The target was an ArnR1-like winged helix-turn-helix domain-containing protein from Capnocytophaga.

Target sequence, possibly a single domain: MLLEEKIYLLQLIRDVNKGEEVSIPSIDRRIIRKYPEIIYQGKLKMYLSDLEEEGYLAFVDAITLQLTQKGKDCLTLYKPQQE

Starting nanobody, numbered sequentially along the chain: QVQLVESGGGSVQAGGSLRLSCAASGNTFSIFAMGWFRQAPGKEREGVAALRIGDGITYYADSVKGRFTVSLDNAKNTVYLQMNSLKPEDTALYYCAALTDRYDRTYDEDIPDFYWGQGTQVTVSA

Co-folded model of the target and the binder:
Amino acid sequence: MLLEEKIYLLQLIRDVNKGEEVSIPSIDRRIIRKYPEIIYQGKLKMYLSDLEEEGYLAFVDAITLQLTQKGKDCLTLYKPQQE
Amino acid sequence: QVQLVESGGGSVQAGGSLRLSCAASGNTFSIFAMGWFRQAPGKEREGVAALRIGDGITYYADSVKGRFTVSLDNAKNTVYLQMNSLKPEDTALYYCAALTDRYDRTYDEDIPDFYWGQGTQVTVSA
């Protein structure tokens, strides 16, 4: 997983539900538009599991995600230059 | 592995200045962003300022824009936070943080890609 893909996934999860619980179906179409290969090559579940293992997010259930504080801090440190 | 050591905290009166330092050691070539967070008693930790190593782009929280400046000394692997026009609400424990690139296959799964310093206290009296 590239750094830019990691940052995008974390940012998407933060933004879709303001850092609350986020369902995987609720973000799927946004991922297809930006990084279609993640979806069409079946990489999304592996990438999300890697992010959980690294401590950036947690699965609340099989399809529901939540950012950890580490995930929020990562986005704070590596912000895009736009406001 | 990356180690971060903060210094420069202390007590000042409102309107004063302090300069925090964060020296990085270890595998510093993998660092691509460094910055500062703070946490006041009873509050959530918040981001203060950040600097991207590769392109030099900086970020500042709205509450500190125009008063704080983050900078980098590449020769010393050290990031600074210059804090001017300090206010009592700036009182907090200030943490340095670093984000590393885990792009290389030599990554160990147990090696974290986000590092914290120990924190340095800043106290601003009215």
């Amino acid at each position: 997983m590239l750094l830019e893909e990691k940052i995008y996934l974390l940012q998407l999860i933060r933004d879709v539900n303001k850092g609350e619980e986020v369902s995987i179906p609720s973000i799927d179409r946004r991922i297809i538009r930006k990084y279609p290969e993640i979806i069409y090559q079946g990489k999304l579940k592996m990438y999300l599991s890697d992010l959980e293992e690294e401590g950036y997010l947690a699965f609340v259930d099989a399809i529901t995600l939540q950012l950890t504080q580490k995930g929020k801090d990562c986005l704070t440190l590596y912000k895009p230059q736009q406001e | 592995q990356v180690q971060l050591v903060e210094s420069g905290g202390g007590s000042v009166q409102a309107g004063g200045s302090l300069r925090l330092s964060c020296a990085a050691s270890g595998n510093t070539f993998s660092i691509f962003a460094m910055g500062w967070f703070r946490q006041a008693p009873g509050k959530e930790r918040e981001g203060v300022a950040a600097l991207r190593i590769g392109d030099g782009i900086t970020y500042y929280a709205d509450s500190v824009k125009g008063r704080f400046t983050v900078s980098l000394d590449n020769a010393k692997n050290t990031v600074y936070l210059q804090m001017n026009s300090l206010k009592p609400e700036d009182t907090a424990l200030y943490y340095c943080a670093a984000l590393t690139d885990r792009y290389d296959r030599t990554y160990d799964e147990d090696i974290p890609d986000f590092y914290w310093g120990q924190g340095t206290q800043v106290t601003v009296s009215a």

All structures and binding outcomes here were computational estimates, and none was measured.

Round 1 introduced p.Ala98Asp into the binder's CDR3 and came out behind the starting design in the prediction. Neither version could be placed reliably on the target, so no contact explained the cost of trading a methyl group for a carboxylate. The starting sequence remained the working design.

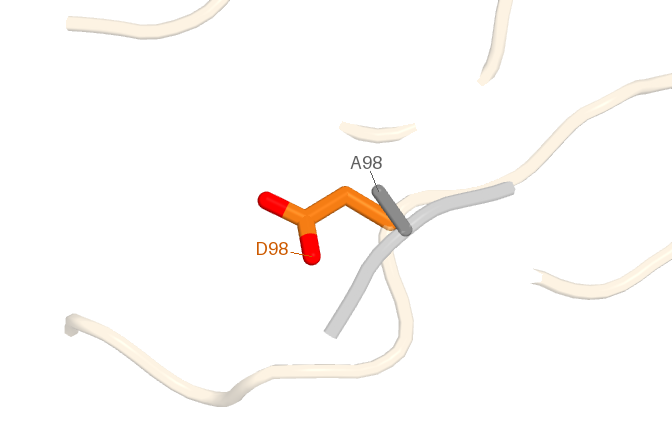
p.Ala98Asp, with the old binder overlaid on the new pose, the old side chain gray and the new one orange; target residues, blue elsewhere, were too distant to draw. The close-ups each come from a single predicted structure, whose polar contacts are dashed; a bond that most other predictions lack is treated as absent in the text.

Round 2 combined p.Arg102Lys/p.Phe114Arg in CDR3 and was predicted to destabilize the complex. One substitution kept a positive charge, while the other replaced an aromatic ring with one. The binding geometry remained uncertain, and their effects could not be separated.

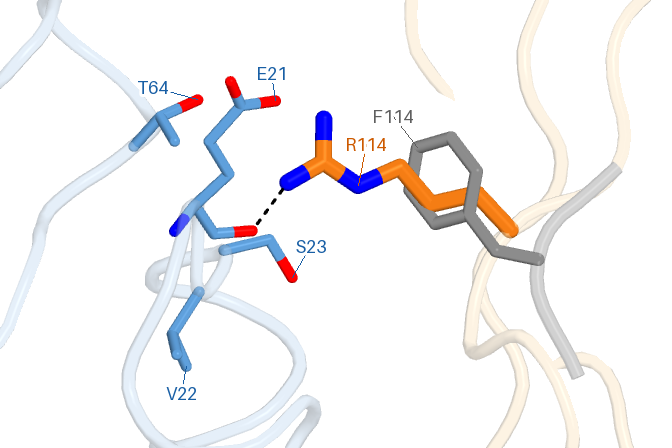
p.Phe114Arg near target Glu21, Val22, Ser23 and Thr64, with the old binder overlaid on the new pose.

In round 3, p.Ala33Trp/p.Asp113Trp was expected to reduce affinity. It put bulky indole rings into CDR1 and CDR3, but again no dependable arrangement emerged to explain the result. The starting sequence was retained.

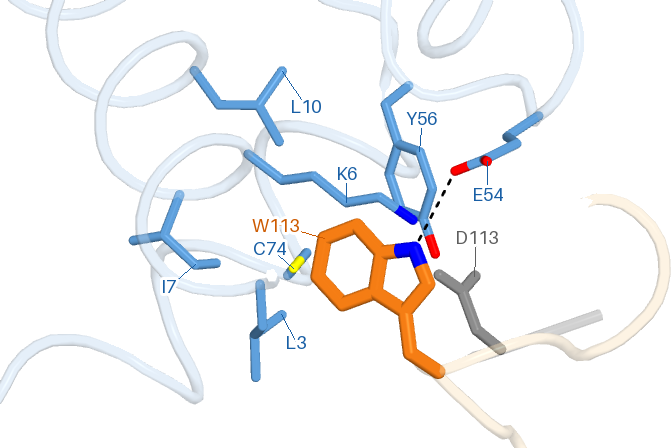
p.Asp113Trp with target residues including Leu3, Lys6, Glu54 and Tyr56.

Round 4 reversed a CDR3 charge with p.Glu109Arg, which was predicted to stabilize the complex greatly. With Glu109 the binder had lacked a well-defined position, whereas Arg109 lay against target Asp50 and formed salt bridges with Asp50 and Glu53. This acidic stretch of helix probably repelled the glutamate and gave the arginine an anchor. The variant became the working design.

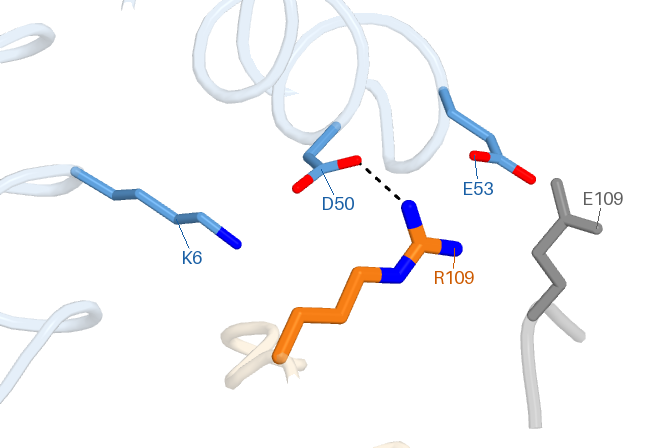
p.Glu109Arg near target Lys6, Asp50 and Glu53, with the old binder overlaid on the new pose.

Round 5, p.Pro112Leu in CDR3, left predicted affinity about the same. The proline had touched target Leu3 and Tyr56, with a backbone hydrogen bond to Tyr56. Leucine kept the Tyr56 interactions, left Leu3 and added a backbone hydrogen bond to target Glu54. Binder Phe37 reached target Leu77, but binder Ala33 lost that contact and binder Arg102 lost its salt bridge to Glu54. Gains and losses may have cancelled, and the substitution was not adopted in this round.

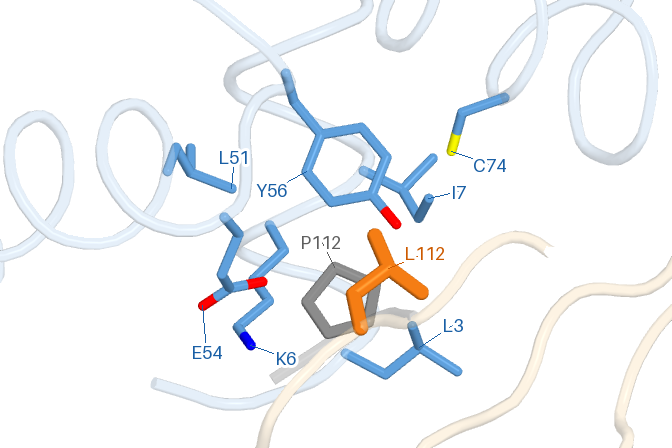
p.Pro112Leu with target residues including Leu3, Glu54 and Tyr56.

In round 6, the CDR1 substitution p.Phe32Arg was expected to enhance affinity. Phenylalanine had rested against target Leu3, Ile7 and Tyr78, and arginine retained Leu3 and Tyr78, plausibly through its long aliphatic stem. Binder Phe37 gained contact with target Leu77 and binder Tyr59 with target Thr76, while binder Leu99 moved from Leu77 to Tyr78. This repacking may have outweighed the detachment of binder Asp110 from target Leu3 and Lys6. Arg32 joined Arg109 in the working design.

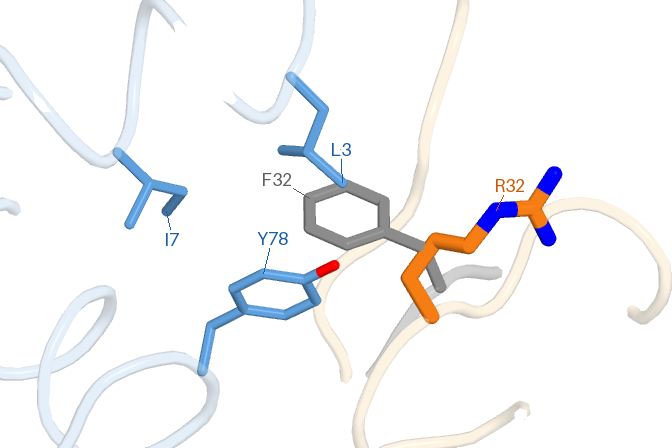
p.Phe32Arg beside target Leu3, Ile7 and Tyr78.

Round 7 changed the next CDR1 residue with p.Ala33Ile and came out far behind in the prediction. Alanine had contacted target Leu77. Isoleucine also reached target Tyr78, but the binder shifted: its Arg32 and Arg52 both left Tyr78, and Arg52 lost its hydrogen bond to that residue's backbone. The branched side chain probably needed more room than the site offered, so Ala33 stayed.

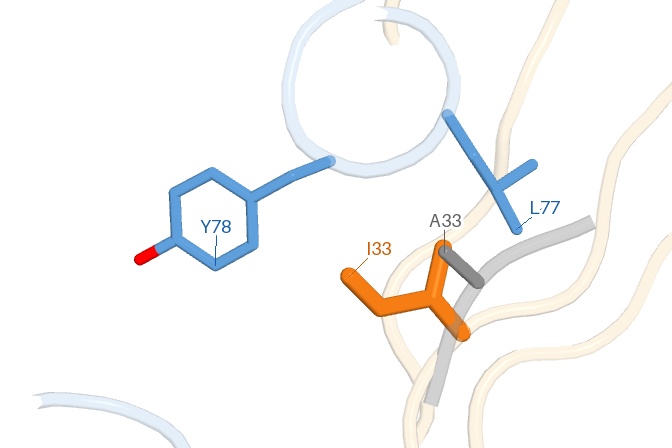
p.Ala33Ile beside target Leu77 and Tyr78.

Round 8 tested p.Asp110Glu in CDR3, with no appreciable change in the prediction. Neither residue held a persistent contact with the target, which likely explained why an extra methylene with the same charge mattered little. Asp110 was kept.

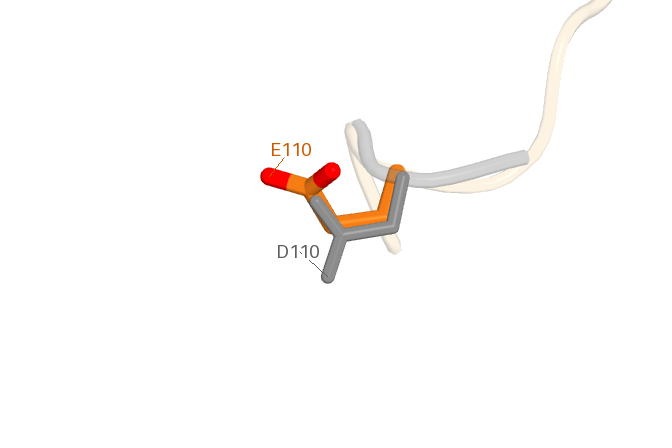
p.Asp110Glu, with no target residue near enough to draw.

For round 9, p.Arg52Leu in CDR2 was predicted to destabilize the complex severely. Arginine had both leaned on target Tyr78 and hydrogen-bonded to its backbone. Leucine preserved the packing, but its side chain had no donor for the bond. Contacts of binder Arg32 with Tyr78 and binder Tyr59 with target Thr76 also disappeared, suggesting that Arg52 helped position its neighbours. It was left in place.

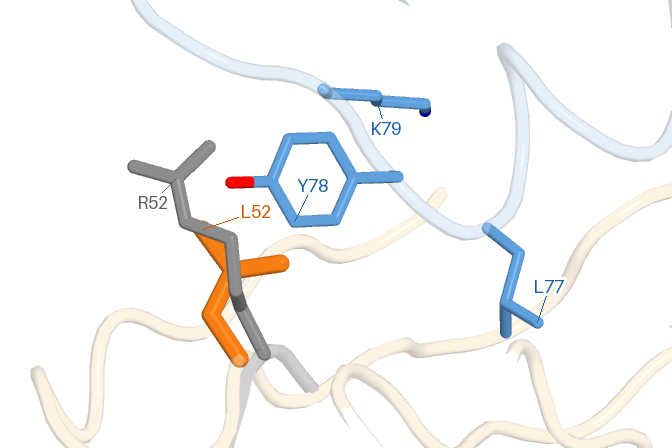
p.Arg52Leu beside target Leu77, Tyr78 and Lys79.

Round 10, p.Gly35Met in CDR1, was expected to reduce affinity sharply. Glycine had only grazed target Leu77, and with methionine the binder could no longer be placed reliably. A long side chain may have obstructed the approach of the target helix, though no new contacts were available to support that reading. Gly35 remained.

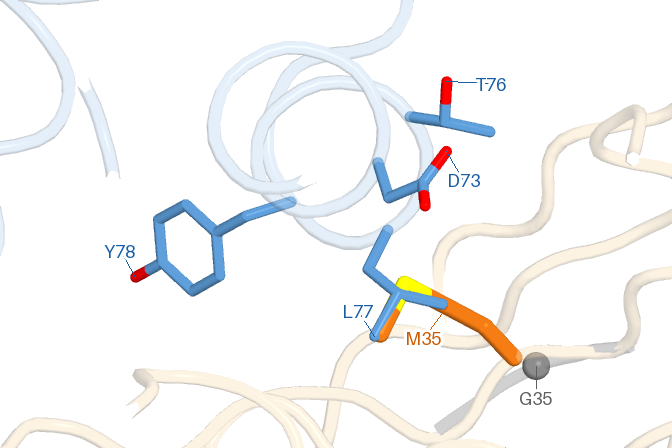
p.Gly35Met overlaid on the earlier design's pose, near target Asp73, Thr76, Leu77 and Tyr78.

Round 11 paired p.Arg52Glu/p.Phe114Leu, in CDR2 and CDR3, and fell far behind in the prediction. Like leucine before it, binder Glu52 touched target Tyr78 without the backbone hydrogen bond. Binder Phe114 had covered target Asp73, Cys74 and Leu77, whereas Leu114 met Lys70 and Asp73. The salt bridge from binder Asp113 to target Lys6 also broke. Round 9 made the loss of Arg52 a plausible cause, but neither substitution was isolated, and the pair was set aside.

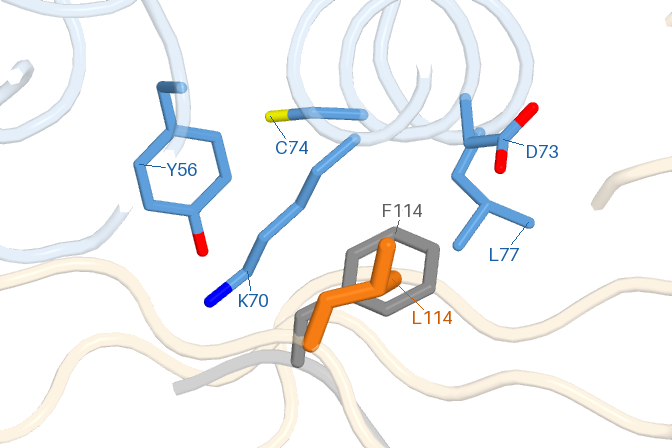
p.Phe114Leu among target Tyr56, Lys70, Asp73, Cys74 and Leu77.

Round 12 paired p.Pro112Leu/p.Phe114Leu, both in CDR3, and came out ahead in the prediction. In the working design, Pro112 no longer had a lasting target contact. Leu112 nestled against target Lys6 and Tyr56 and made backbone hydrogen bonds to Glu54 and Tyr56, while position 114 exchanged target Asp73, Cys74 and Leu77 for Lys70. Binder Arg109 gained a salt bridge to target Glu54, and binder Arg102 drew away from the like-charged Lys6, although Arg102 and binder Asp113 lost salt bridges.

Removing the rigid proline and the large ring together may have let the loop settle differently. Neither could take sole credit, since p.Pro112Leu alone had been neutral on an earlier background and p.Phe114Leu was never tested alone. Both entered the working design.

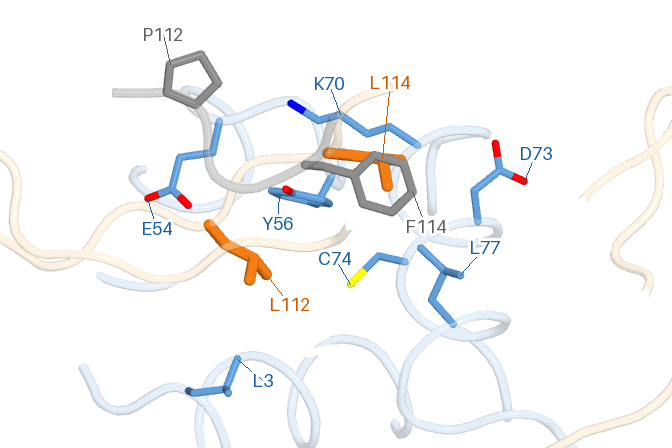
p.Pro112Leu/p.Phe114Leu with target residues including Glu54, Tyr56, Lys70 and Cys74.

In round 13, p.Tyr107Arg in CDR3 came out level in the prediction. Tyrosine had lain against target Glu53, and arginine added a salt bridge to that contact. Binder Arg109, however, moved close to the positive target Lys6, possibly offsetting any benefit. Tyr107 was retained.

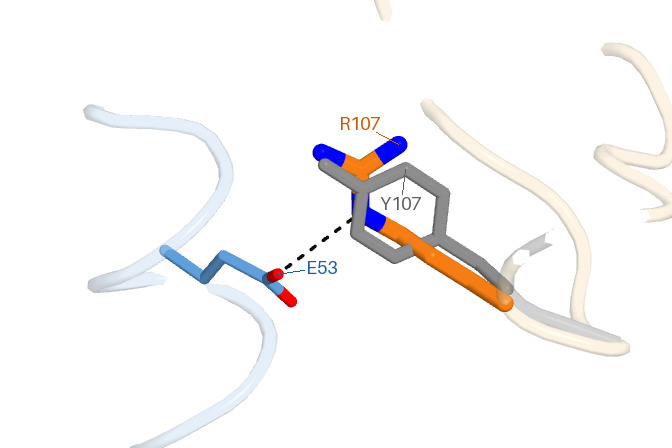
p.Tyr107Arg beside target Glu53.

Round 14 tried p.Tyr107Lys, and expected affinity was again essentially unchanged. Lysine replaced the packing against target Glu53 with a salt bridge, and binder Leu112 picked up target Leu3. Tyrosine, arginine and lysine thus fared alike, perhaps because an ion pair here barely repaid the cost of shedding water. The working design stood.

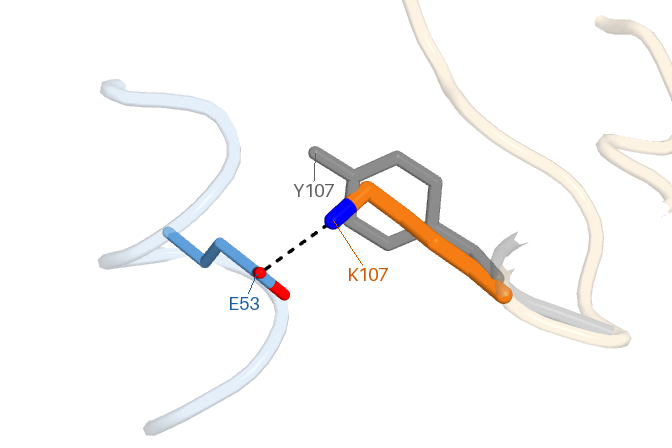
p.Tyr107Lys beside target Glu53.

Round 15 made the CDR3 substitution p.Arg109His, which was predicted to destabilize the complex. Arginine had formed salt bridges with target Asp50, Glu53 and Glu54, whereas histidine touched target Met1 instead. Binder Asp110 also engaged the target's N-terminus, while binder Tyr107, Ile111 and Leu112 lost interactions with the acidic helix. Shorter and mostly uncharged, histidine probably could not hold the loop there. Arg109 stayed.

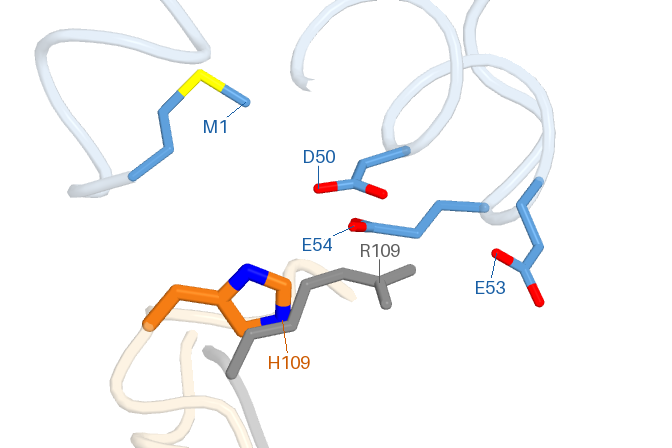
p.Arg109His with target Met1, Asp50, Glu53 and Glu54.

In round 16, p.Leu99Ala in CDR3 was expected to reduce affinity greatly. Leucine had spanned target Cys74 and Tyr78, but alanine reached only Leu77. Binder Arg32 lost target Leu3, and binder Leu112 gave up target Lys6 and its hydrogen bond to Glu54 while gaining Leu3 and Cys74. The truncation likely left a hydrophobic gap that this rearrangement could not make good, and it was not kept.

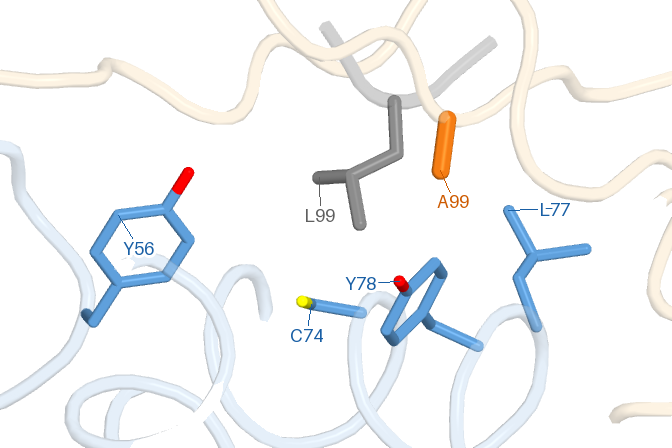
p.Leu99Ala among target Tyr56, Cys74, Leu77 and Tyr78.

The best design overall was that of round 12, carrying p.Phe32Arg/p.Glu109Arg/p.Pro112Leu/p.Phe114Leu. It came out far ahead of the start in the prediction, with a confidently modelled interface.

Final sequence: QVQLVESGGGSVQAGGSLRLSCAASGNTFSIRAMGWFRQAPGKEREGVAALRIGDGITYYADSVKGRFTVSLDNAKNTVYLQMNSLKPEDTALYYCAALTDRYDRTYDRDILDLYWGQGTQVTVSA

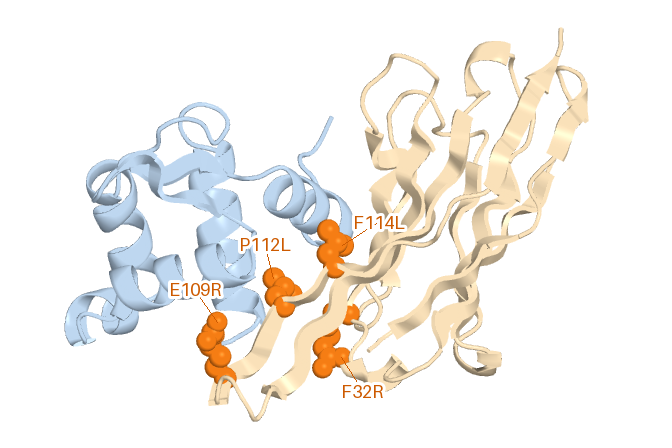
The whole final complex, with the target pale blue, the binder pale orange and the side chains that differ from the start as orange spheres.

The predictions favored a binder that gripped both the target's acidic helix and the hydrophobic surface around its Leu77 and Tyr78. Facing target Asp50, Glu53 and Glu54, binder position 109 did best with the long, positive side chain of arginine, while further positive charge at 107 added nothing evident. Around target Tyr78, the models preferred hydrophobic bulk at binder Leu99, a hydrogen-bond donor at Arg52, arginine over phenylalanine at 32, and small residues at 33 and 35. The binder's framework bordered this patch, with Phe37 against target Leu77 and Arg45 salt-bridged to target Asp73. Leucines at binder positions 112 and 114 were favored as a pair, with the loop backbone bonded to target Glu54 and Tyr56. The predictions argued against glutamate or histidine at 109, added bulk at 33 or 35, trimming Leu99, and giving up the Arg52 hydrogen bond.